The surface we set out to cover on VapC, a tRNA(fMet)-specific endonuclease from Methanobacteriaceae, was a mostly helical patch of hydrophobic side chains bordered by asparagines and charged residues. Our binding verdicts came from evaluating predicted interfaces, so structures and outcomes alike were computed rather than measured.

The target sequence was: MIFLDASFLVALFVENDDYHEMAVKYVPEIINEEKVISKLTIAETITMLSTSLETKEIREIYNNLYENFTVIEDTDYFNDAMKVFVRYDATLSFFDSMYMYIMLMRDIYKIASFDSHFENKDKIIRVPNLPKNMKLRKR

Our first template, an 80-residue minibinder, was: MEKIEISKEEKKKILKYYAEKIEEALKNGNRSLAEKYRKDLAKKMGKFPSYSDLEYKFLKAFFKNSAEEALEIIKKILKQ

Folding the sequences together gives this model.
Amino acid sequence: MIFLDASFLVALFVENDDYHEMAVKYVPEIINEEKVISKLTIAETITMLSTSLETKEIREIYNNLYENFTVIEDTDYFNDAMKVFVRYDATLSFFDSMYMYIMLMRDIYKIASFDSHFENKDKIIRVPNLPKNMKLRKR
Amino acid sequence: MEKIEISKEEKKKILKYYAEKIEEALKNGNRSLAEKYRKDLAKKMGKFPSYSDLEYKFLKAFFKNSAEEALEIIKKILKQ
Repeated sequence: MIFLDASFLVALFVENDDYHEMAVKYVPEIINEEKVISKLTIAETITMLSTSLETKEIREIYNNLYENFTVIEDTDYFNDAMKVFVRYDATLSFFDSMYMYIMLMRDIYKIASFDSHFENKDKIIRVPNLPKNMKLRKR
Repeated sequence: MEKIEISKEEKKKILKYYAEKIEEALKNGNRSLAEKYRKDLAKKMGKFPSYSDLEYKFLKAFFKNSAEEALEIIKKILKQ
């Protein structure tokens, strides 16, 4: 079971993304795992794709997210996500705080992400590993 | 992920089988069955020890749900 954030999904779908090759090369490691995202992940991903892709392609990606991923309904978790956001003194976005809460509640310890905010977090392993001379995206 | 030991010849045999099944399903207008075979192949390929560039392109297409595109990529792999 693996959680995927918007940074990984954008890297996967956008060919000229700096992390595209790394995302594609990691696909074999996740193809047979349960792939988990939330409603907020969808919203964040679609918004980020709008700068790179045409709306027809984005609509297709949207439909495929529901078919290929386990989508967690996160409507009831906003108060809990806010508590996580406060605990980390707003060093995580509210999106990242929601994802951490879902991961804790579902016993998910791996996140597919290129966001530096998931590095060195308690009970979280960020994947994929980067080459030694490559840095994580900072927001 | 547990990987299997598999020869190049064994890979091509698997790819040829699924190419035939996907092509037959598309010819019969059964897109649902063609997508099932595409996903089943992707899951088998996830256990391969290594991947060519075309095999990565096929696996990326898993998230696009296009059996026609997948079939074209498989045919290119089989020609090599």

Each design mutated the template, meaning the best binder so far.

## Design 1

We changed alanine 42 to leucine and lysine 64 to tyrosine. Ala42, in helix 2, had rested on target Ile31, and Lys64, ending helix 3, had made a backbone hydrogen bond to target Asn64. Carrying both, the binder was greatly impaired in predicted binding. Leu42 kept its contact and Tyr64 reached target Phe13 and Ile61, but binder Asn65 lost two hydrogen bonds, a possible cause.

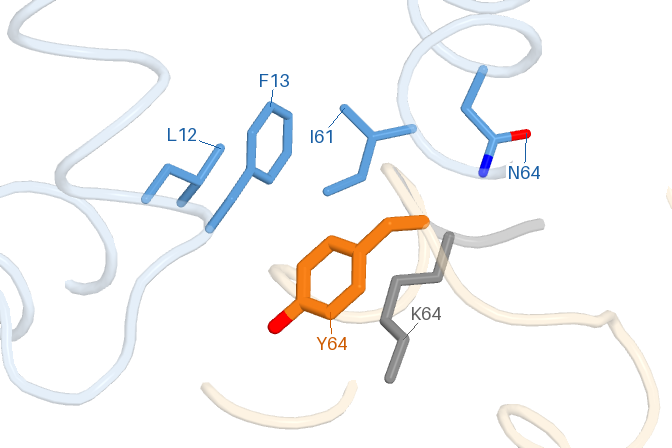
Lysine 64 to tyrosine (old side chain gray, new orange), with target Leu12, Phe13, Ile61 and Asn64 in blue. In every panel, a dashed line is a polar contact in that particular model; the text follows the consensus of the predictions, so the two can differ.

## Design 2

Next came phenylalanine 63 to serine and asparagine 65 to tyrosine. Phe63, in helix 3, had nestled among target Leu12, Phe13, Val27, Lys35 and Phe69, while loop residue Asn65 had hydrogen-bonded to target Asn64, Glu67 and Asn68. This variant was predicted to bind far less avidly than the template. No reliable pose emerged; serine probably could not fill the hydrophobic pocket.

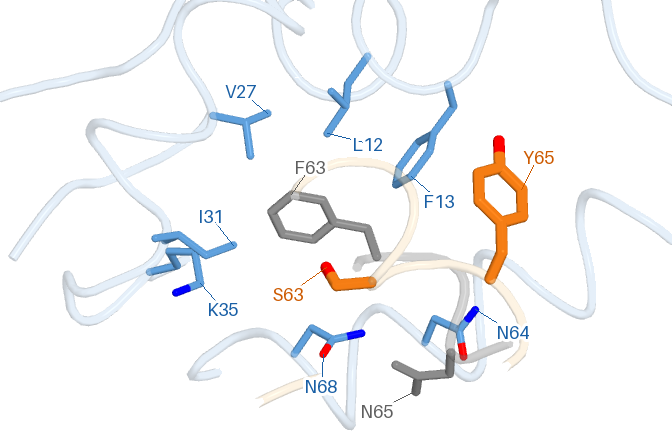
Phenylalanine 63 to serine and asparagine 65 to tyrosine, overlaid on the earlier pose near target Phe13 and Asn64.

## Design 3

We mutated leucine 59 to valine, where helix 3 met target Pro28, and phenylalanine 63 to arginine in the pocket. The modelled variant engaged the target far less strongly than the template did. Its placement was uncertain, perhaps because burying arginine's charge is costly.

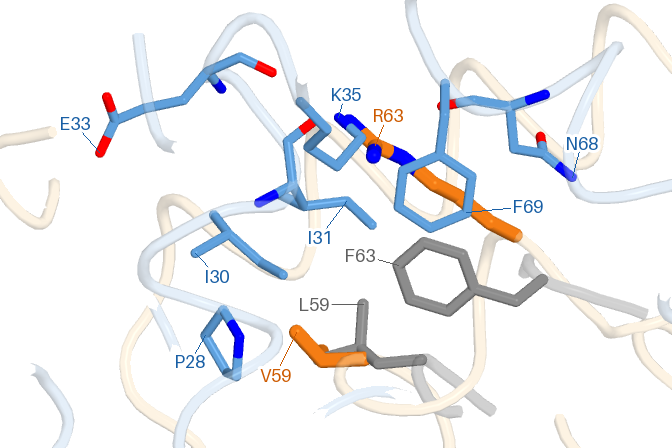
Leucine 59 to valine and phenylalanine 63 to arginine, overlaid on the earlier pose near target Pro28 and Phe69.

## Design 4

Lysine 60 to asparagine accompanied asparagine 65 to leucine. Lys60, in helix 3, had paired with target Glu15 and touched His20 and Val24. Our calculations indicated that the mutations strongly disfavored complex formation. No dependable pose remained, plausibly because leucine's side chain cannot replace Asn65's hydrogen bonds.

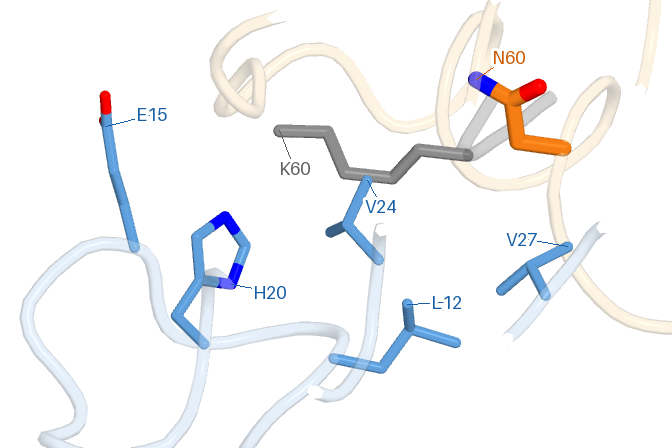
Lysine 60 to asparagine, near target Glu15, His20 and Val24.

## Design 5

We paired lysine 43 to isoleucine with asparagine 65 to glutamine. Lys43, in helix 2, had lain against target Asn32 and made a backbone hydrogen bond to it. With these mutations, predicted binding was severely impaired relative to the template. Ile43 met target Ile31 instead, and Gln65 only grazed target Asn64 and Asn68, suggesting that even a slightly longer amide fitted poorly.

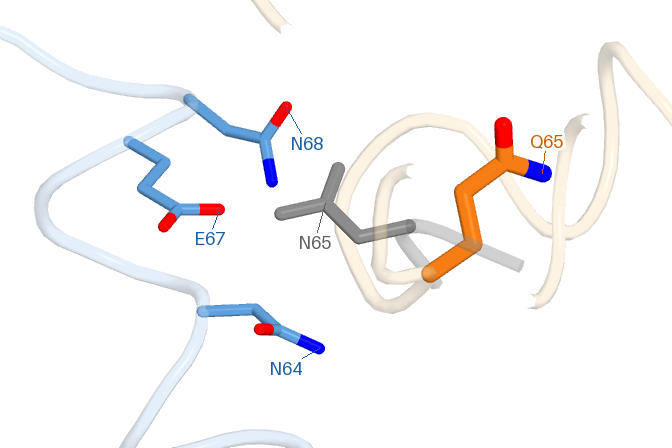
Asparagine 65 to glutamine, near target Asn64, Glu67 and Asn68.

## Design 6

Tyrosine 56 to isoleucine came with phenylalanine 63 to arginine. Tyr56, in helix 3, had covered target Val24, Lys25 and Pro28. The variant was expected to bind much less avidly than the template. It could not be placed reliably, presumably for want of two broad aromatic surfaces.

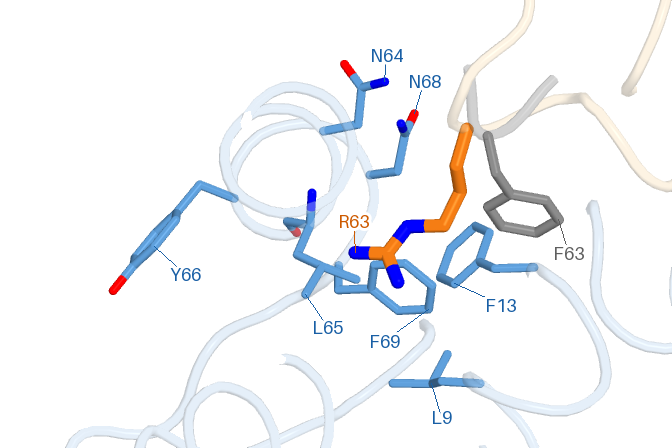
Phenylalanine 63 to arginine, overlaid on the earlier pose near target Phe13, Asn68 and Phe69.

## Design 7

We tried tyrosine 56 to glutamine and phenylalanine 62 to leucine. Phe62, further along helix 3, had leaned on target Ile31 and Asn68. In the prediction, this variant engaged the target far more weakly than the template did. No clear pose formed, hinting that at least one of these rings mattered.

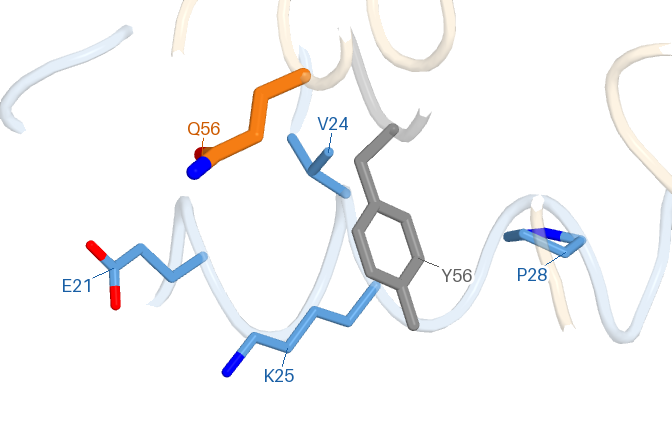
Tyrosine 56 to glutamine, near target Val24, Lys25 and Pro28.

## Design 8

We changed aspartate 53 to proline, early in helix 3, and serine 66 to asparagine, in the following loop. Neither original residue had touched the target consistently. Our calculations indicated that the pair favored complex formation, and this became the template. The new residues made no lasting contact either, and binder Ala42 left target Ile31, so contacts did not explain the gain. Proline may have steadied the helix's start.

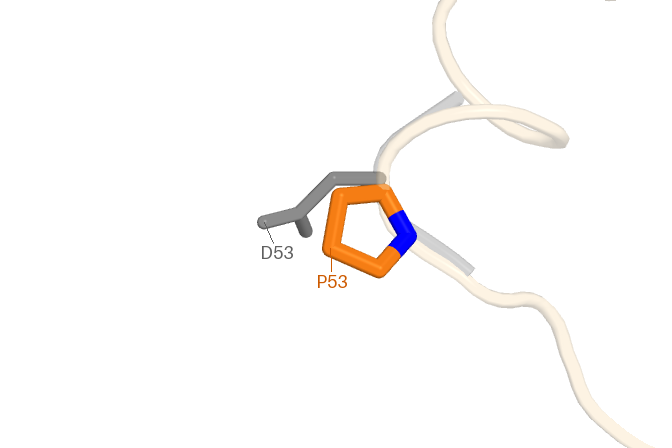
Aspartate 53 to proline, with no target residue close enough to draw.

## Design 9

Proline 49 to lysine, at a loop position without steady target contact, joined lysine 64 to histidine, beside target Asn64. Carrying these, the binder was about unchanged in predicted binding, and we kept the template. Lys49 found no partner, and His64 retained the backbone hydrogen bond, which apparently did not require lysine.

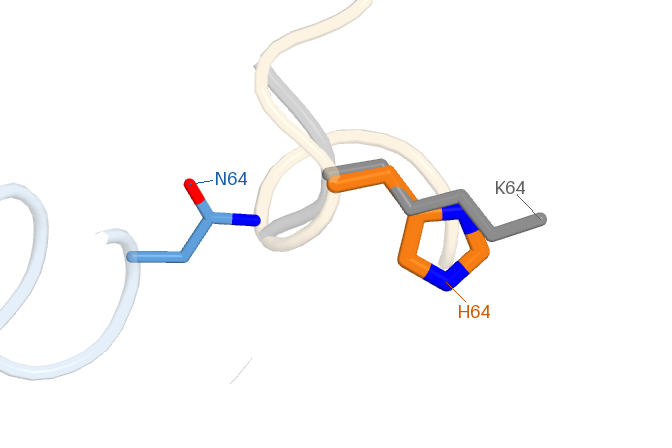
Lysine 64 to histidine, beside target Asn64.

## Design 10

We combined leucine 59 to methionine, over target Pro28, with asparagine 65 to glycine in the hydrogen-bonding loop. The variant was predicted to bind less avidly than the template. Met59 added target Ile31 and binder Lys64 paired with target Glu57, but Gly65 merely brushed target Asn64. The lost hydrogen bonds probably outweighed those gains.

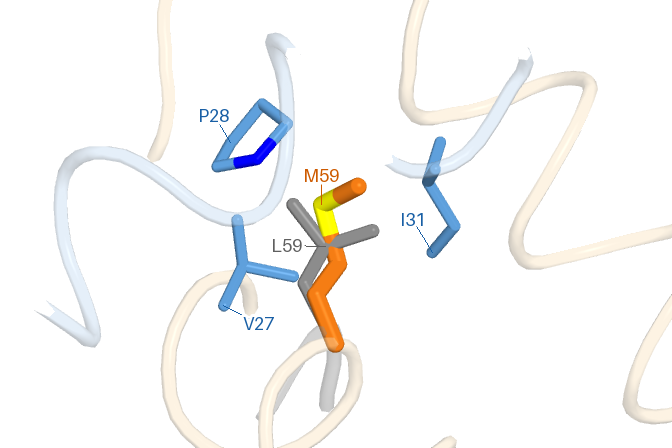
Leucine 59 to methionine, near target Val27, Pro28 and Ile31.

## Design 11

Leucine 59 to methionine returned with lysine 64 to histidine, at the contacts with target Pro28 and Asn64. The modelled binder engaged the target much less strongly than the template did. It had no trustworthy pose. Because histidine had been tolerated earlier, suspicion fell on the longer, more flexible methionine or on the combination.

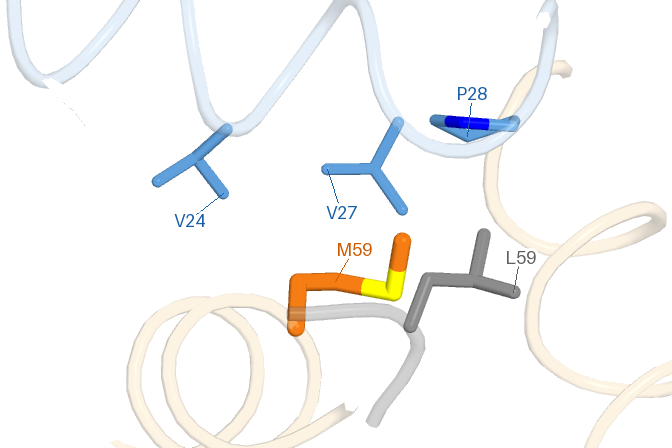
Leucine 59 to methionine, near target Val24, Val27 and Pro28.

## Design 12

We mutated lysine 60 to alanine and lysine 64 to histidine. Lys60 had held a salt bridge to target Glu15, hydrogen-bonded to His20 and touched Val24. Our calculations indicated that the mutations favored complex formation, and both entered the template. Ala60 kept only target Val24, and His64 kept the backbone bond. Binder Ala42 regained target Ile31, while binder Lys39 lost its bond to target Asn68. The salt bridge seemed dispensable, perhaps because immobilizing and desolvating lysine offset the attraction.

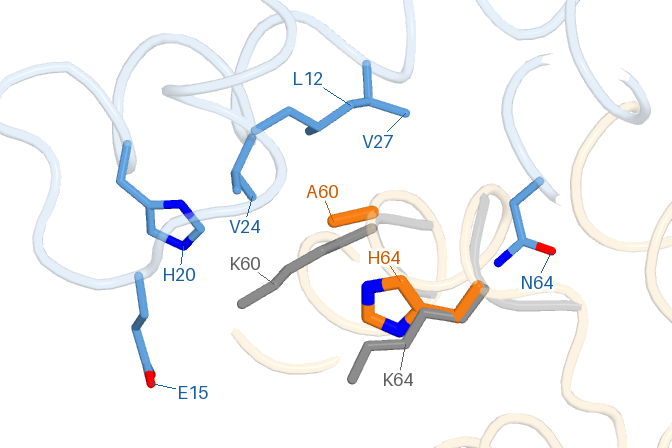
Lysine 60 to alanine and lysine 64 to histidine, near target Glu15, Val24 and Asn64.

## Design 13

Next were lysine 3 to arginine and asparagine 65 to lysine. Lys3, in the N-terminal loop, had formed a salt bridge with target Glu29. Carrying both, the binder fell far below the template in predicted binding. Arg3 held no steady contact, Lys65 only skimmed target Glu57 and Asn64, and binder Phe63 lost its backbone hydrogen bonds. Either mutation could have been responsible.

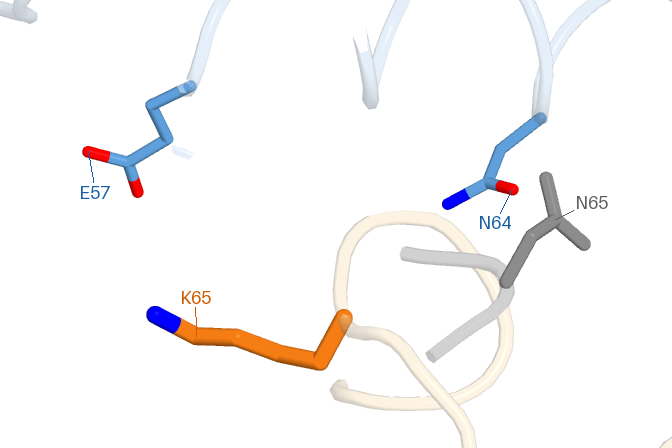
Asparagine 65 to lysine near target Glu57 and Asn64, with the old binder overlaid on the new pose.

## Design 14

We changed methionine 1 to phenylalanine and phenylalanine 62 to leucine. The originals had rested on target Glu29 and Ile31, respectively. This variant was expected to bind far less avidly than the template. As with the earlier Leu62 design, no convincing pose appeared, suggesting that the ring at 62 mattered.

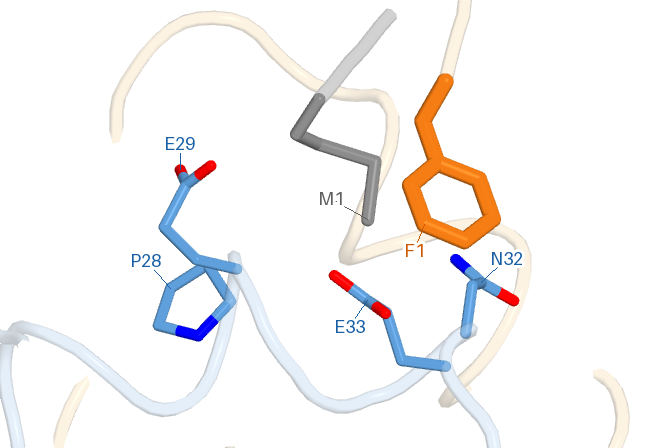
Methionine 1 to phenylalanine, overlaid on the earlier pose near target Pro28 and Glu29.

## Design 15

Glycine 46 to asparagine accompanied phenylalanine 63 to leucine in the pocket. Gly46, in helix 2, had scarcely reached target Pro28, Ile31 and Asn32. As modelled, the variant engaged the target far less strongly than the template did. Asn46 hydrogen-bonded to the backbone of target Pro28, but Leu63 lost target Phe13 and Val27, and binder Lys3, Lys43 and Tyr56 each lost an interaction. Leucine may have underfilled the pocket, or asparagine crowded the interface.

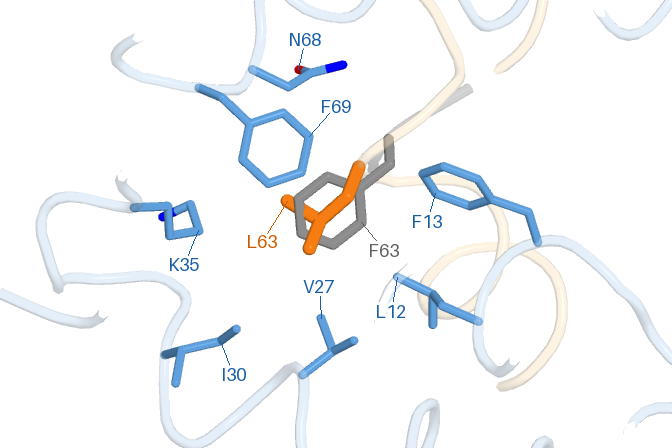
Phenylalanine 63 to leucine, near target Leu12, Phe13, Val27 and Phe69.

## Design 16

We tried lysine 43 to glutamate, against target Asn32, with asparagine 65 to glycine. Our calculations indicated that these heavily disfavored complex formation. Glu43 preserved the old contacts, whereas Gly65 lost all three hydrogen bonds and binder Phe63 lost its backbone bonds, making glycine the likelier cause.

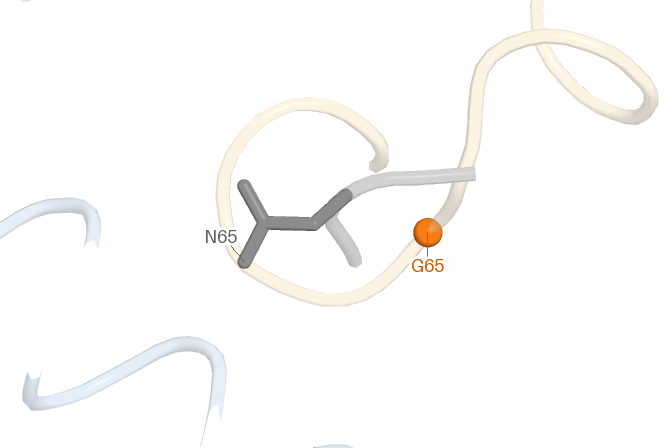
Asparagine 65 to glycine, with the old binder overlaid on the new pose and no target residue close enough to draw.

## Design 17

Lysine 39 to asparagine joined alanine 60 to arginine. Lys39, in helix 2, had paired with target Glu67, and Ala60 had touched target Val24. With both mutations, the binder was greatly impaired in predicted binding. Asn39 hardly reached target Ile31, Arg60 lay against target Glu15 and His20, and the pose shifted, breaking the N-terminal contacts with target Glu29. Arginine's bulk or the lost salt bridge may have displaced it.

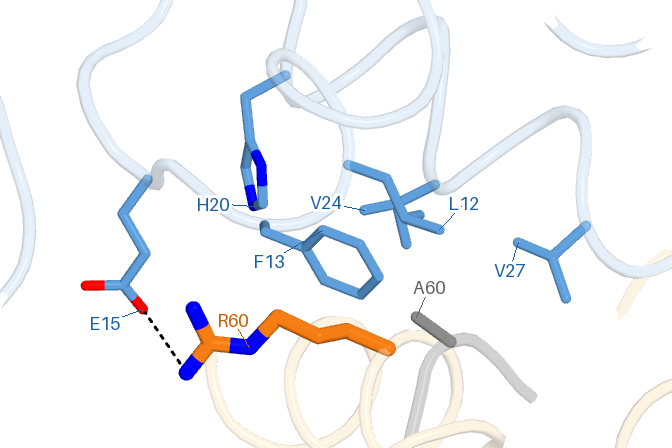
Alanine 60 to arginine, near target Glu15, His20 and Val24.

## Design 18

We mutated methionine 1 to asparagine and arginine 38 to histidine. Met1 had leaned on target Glu29, while Arg38, in helix 2, had no steady target partner. The variant was predicted to bind more avidly than the template, and replaced it. Asn1 hydrogen-bonded to the backbone of target Pro28, His38 stayed unengaged, and binder Lys39 regained its bond to target Asn68. Those two bonds plausibly supplied the gain.

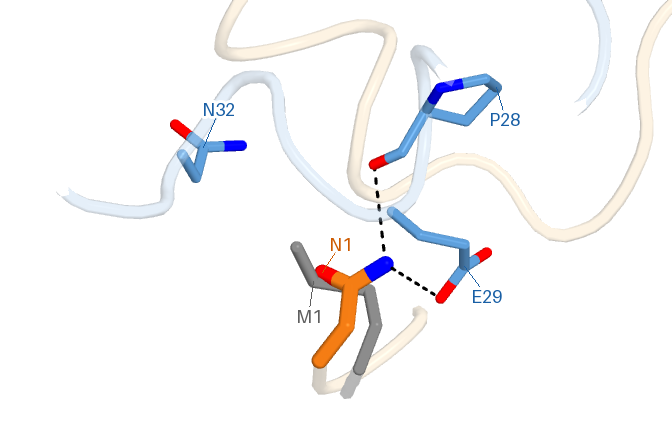
Methionine 1 to asparagine, near target Pro28, Glu29 and Asn32.

## Design 19

We changed asparagine 1 to tyrosine and asparagine 65 to leucine. The first had bonded to target Pro28, the second to target Asn64, Glu67 and Asn68. The modelled variant engaged the target far less strongly than the template did. Its pose was unresolved, probably because neither replacement could reproduce the amide hydrogen bonds.

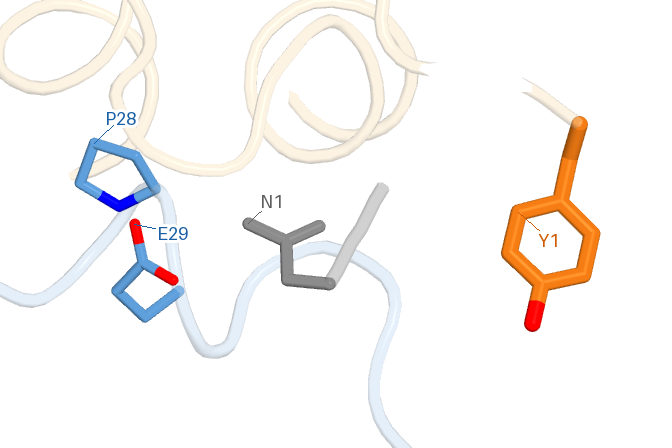
Asparagine 1 to tyrosine, overlaid on the earlier pose near target Pro28 and Glu29.

## What the predictions favored

Design 18 was the best overall, with a confidently modelled interface and far better predicted binding than the start. It carried Asn1, His38, Pro53, Ala60, His64 and Asn66.

Its sequence was: NEKIEISKEEKKKILKYYAEKIEEALKNGNRSLAEKYHKDLAKKMGKFPSYSPLEYKFLAAFFHNNAEEALEIIKKILKQ

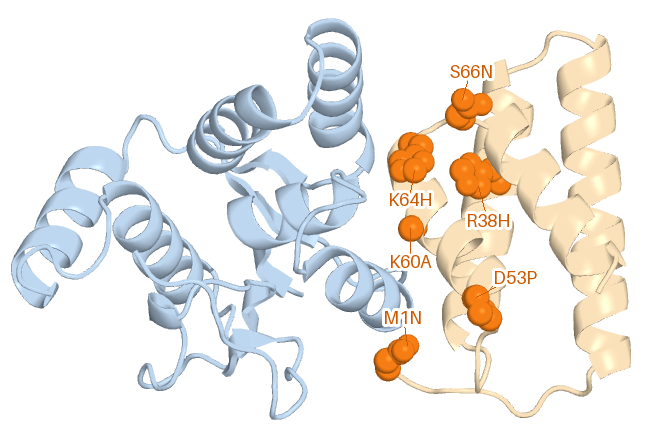
The final complex, with the target pale blue, the binder pale orange and side chains that differ from the start as orange spheres.

The predictions favored a hydrophobic face on binder helix 3: Phe63 in the pocket around target Phe13 and Phe69, Phe62 on target Ile31, and Tyr56 and Leu59 over target Pro28. Beside it, they favored the short amide of binder Asn65, bonding to target Asn64, Glu67 and Asn68. At the edges, the best binder offered Asn1 to the target backbone, Lys3 to target Glu29 and a small Ala60 to target Val24.

Mutations always came in pairs, so individual roles remained inferences. Still, the predictions argued against smaller or charged residues at binder position 63, removing the rings at 56 or 62, and replacing Leu59 or Asn65. Every design that did so fared worse, even when it gained contacts elsewhere.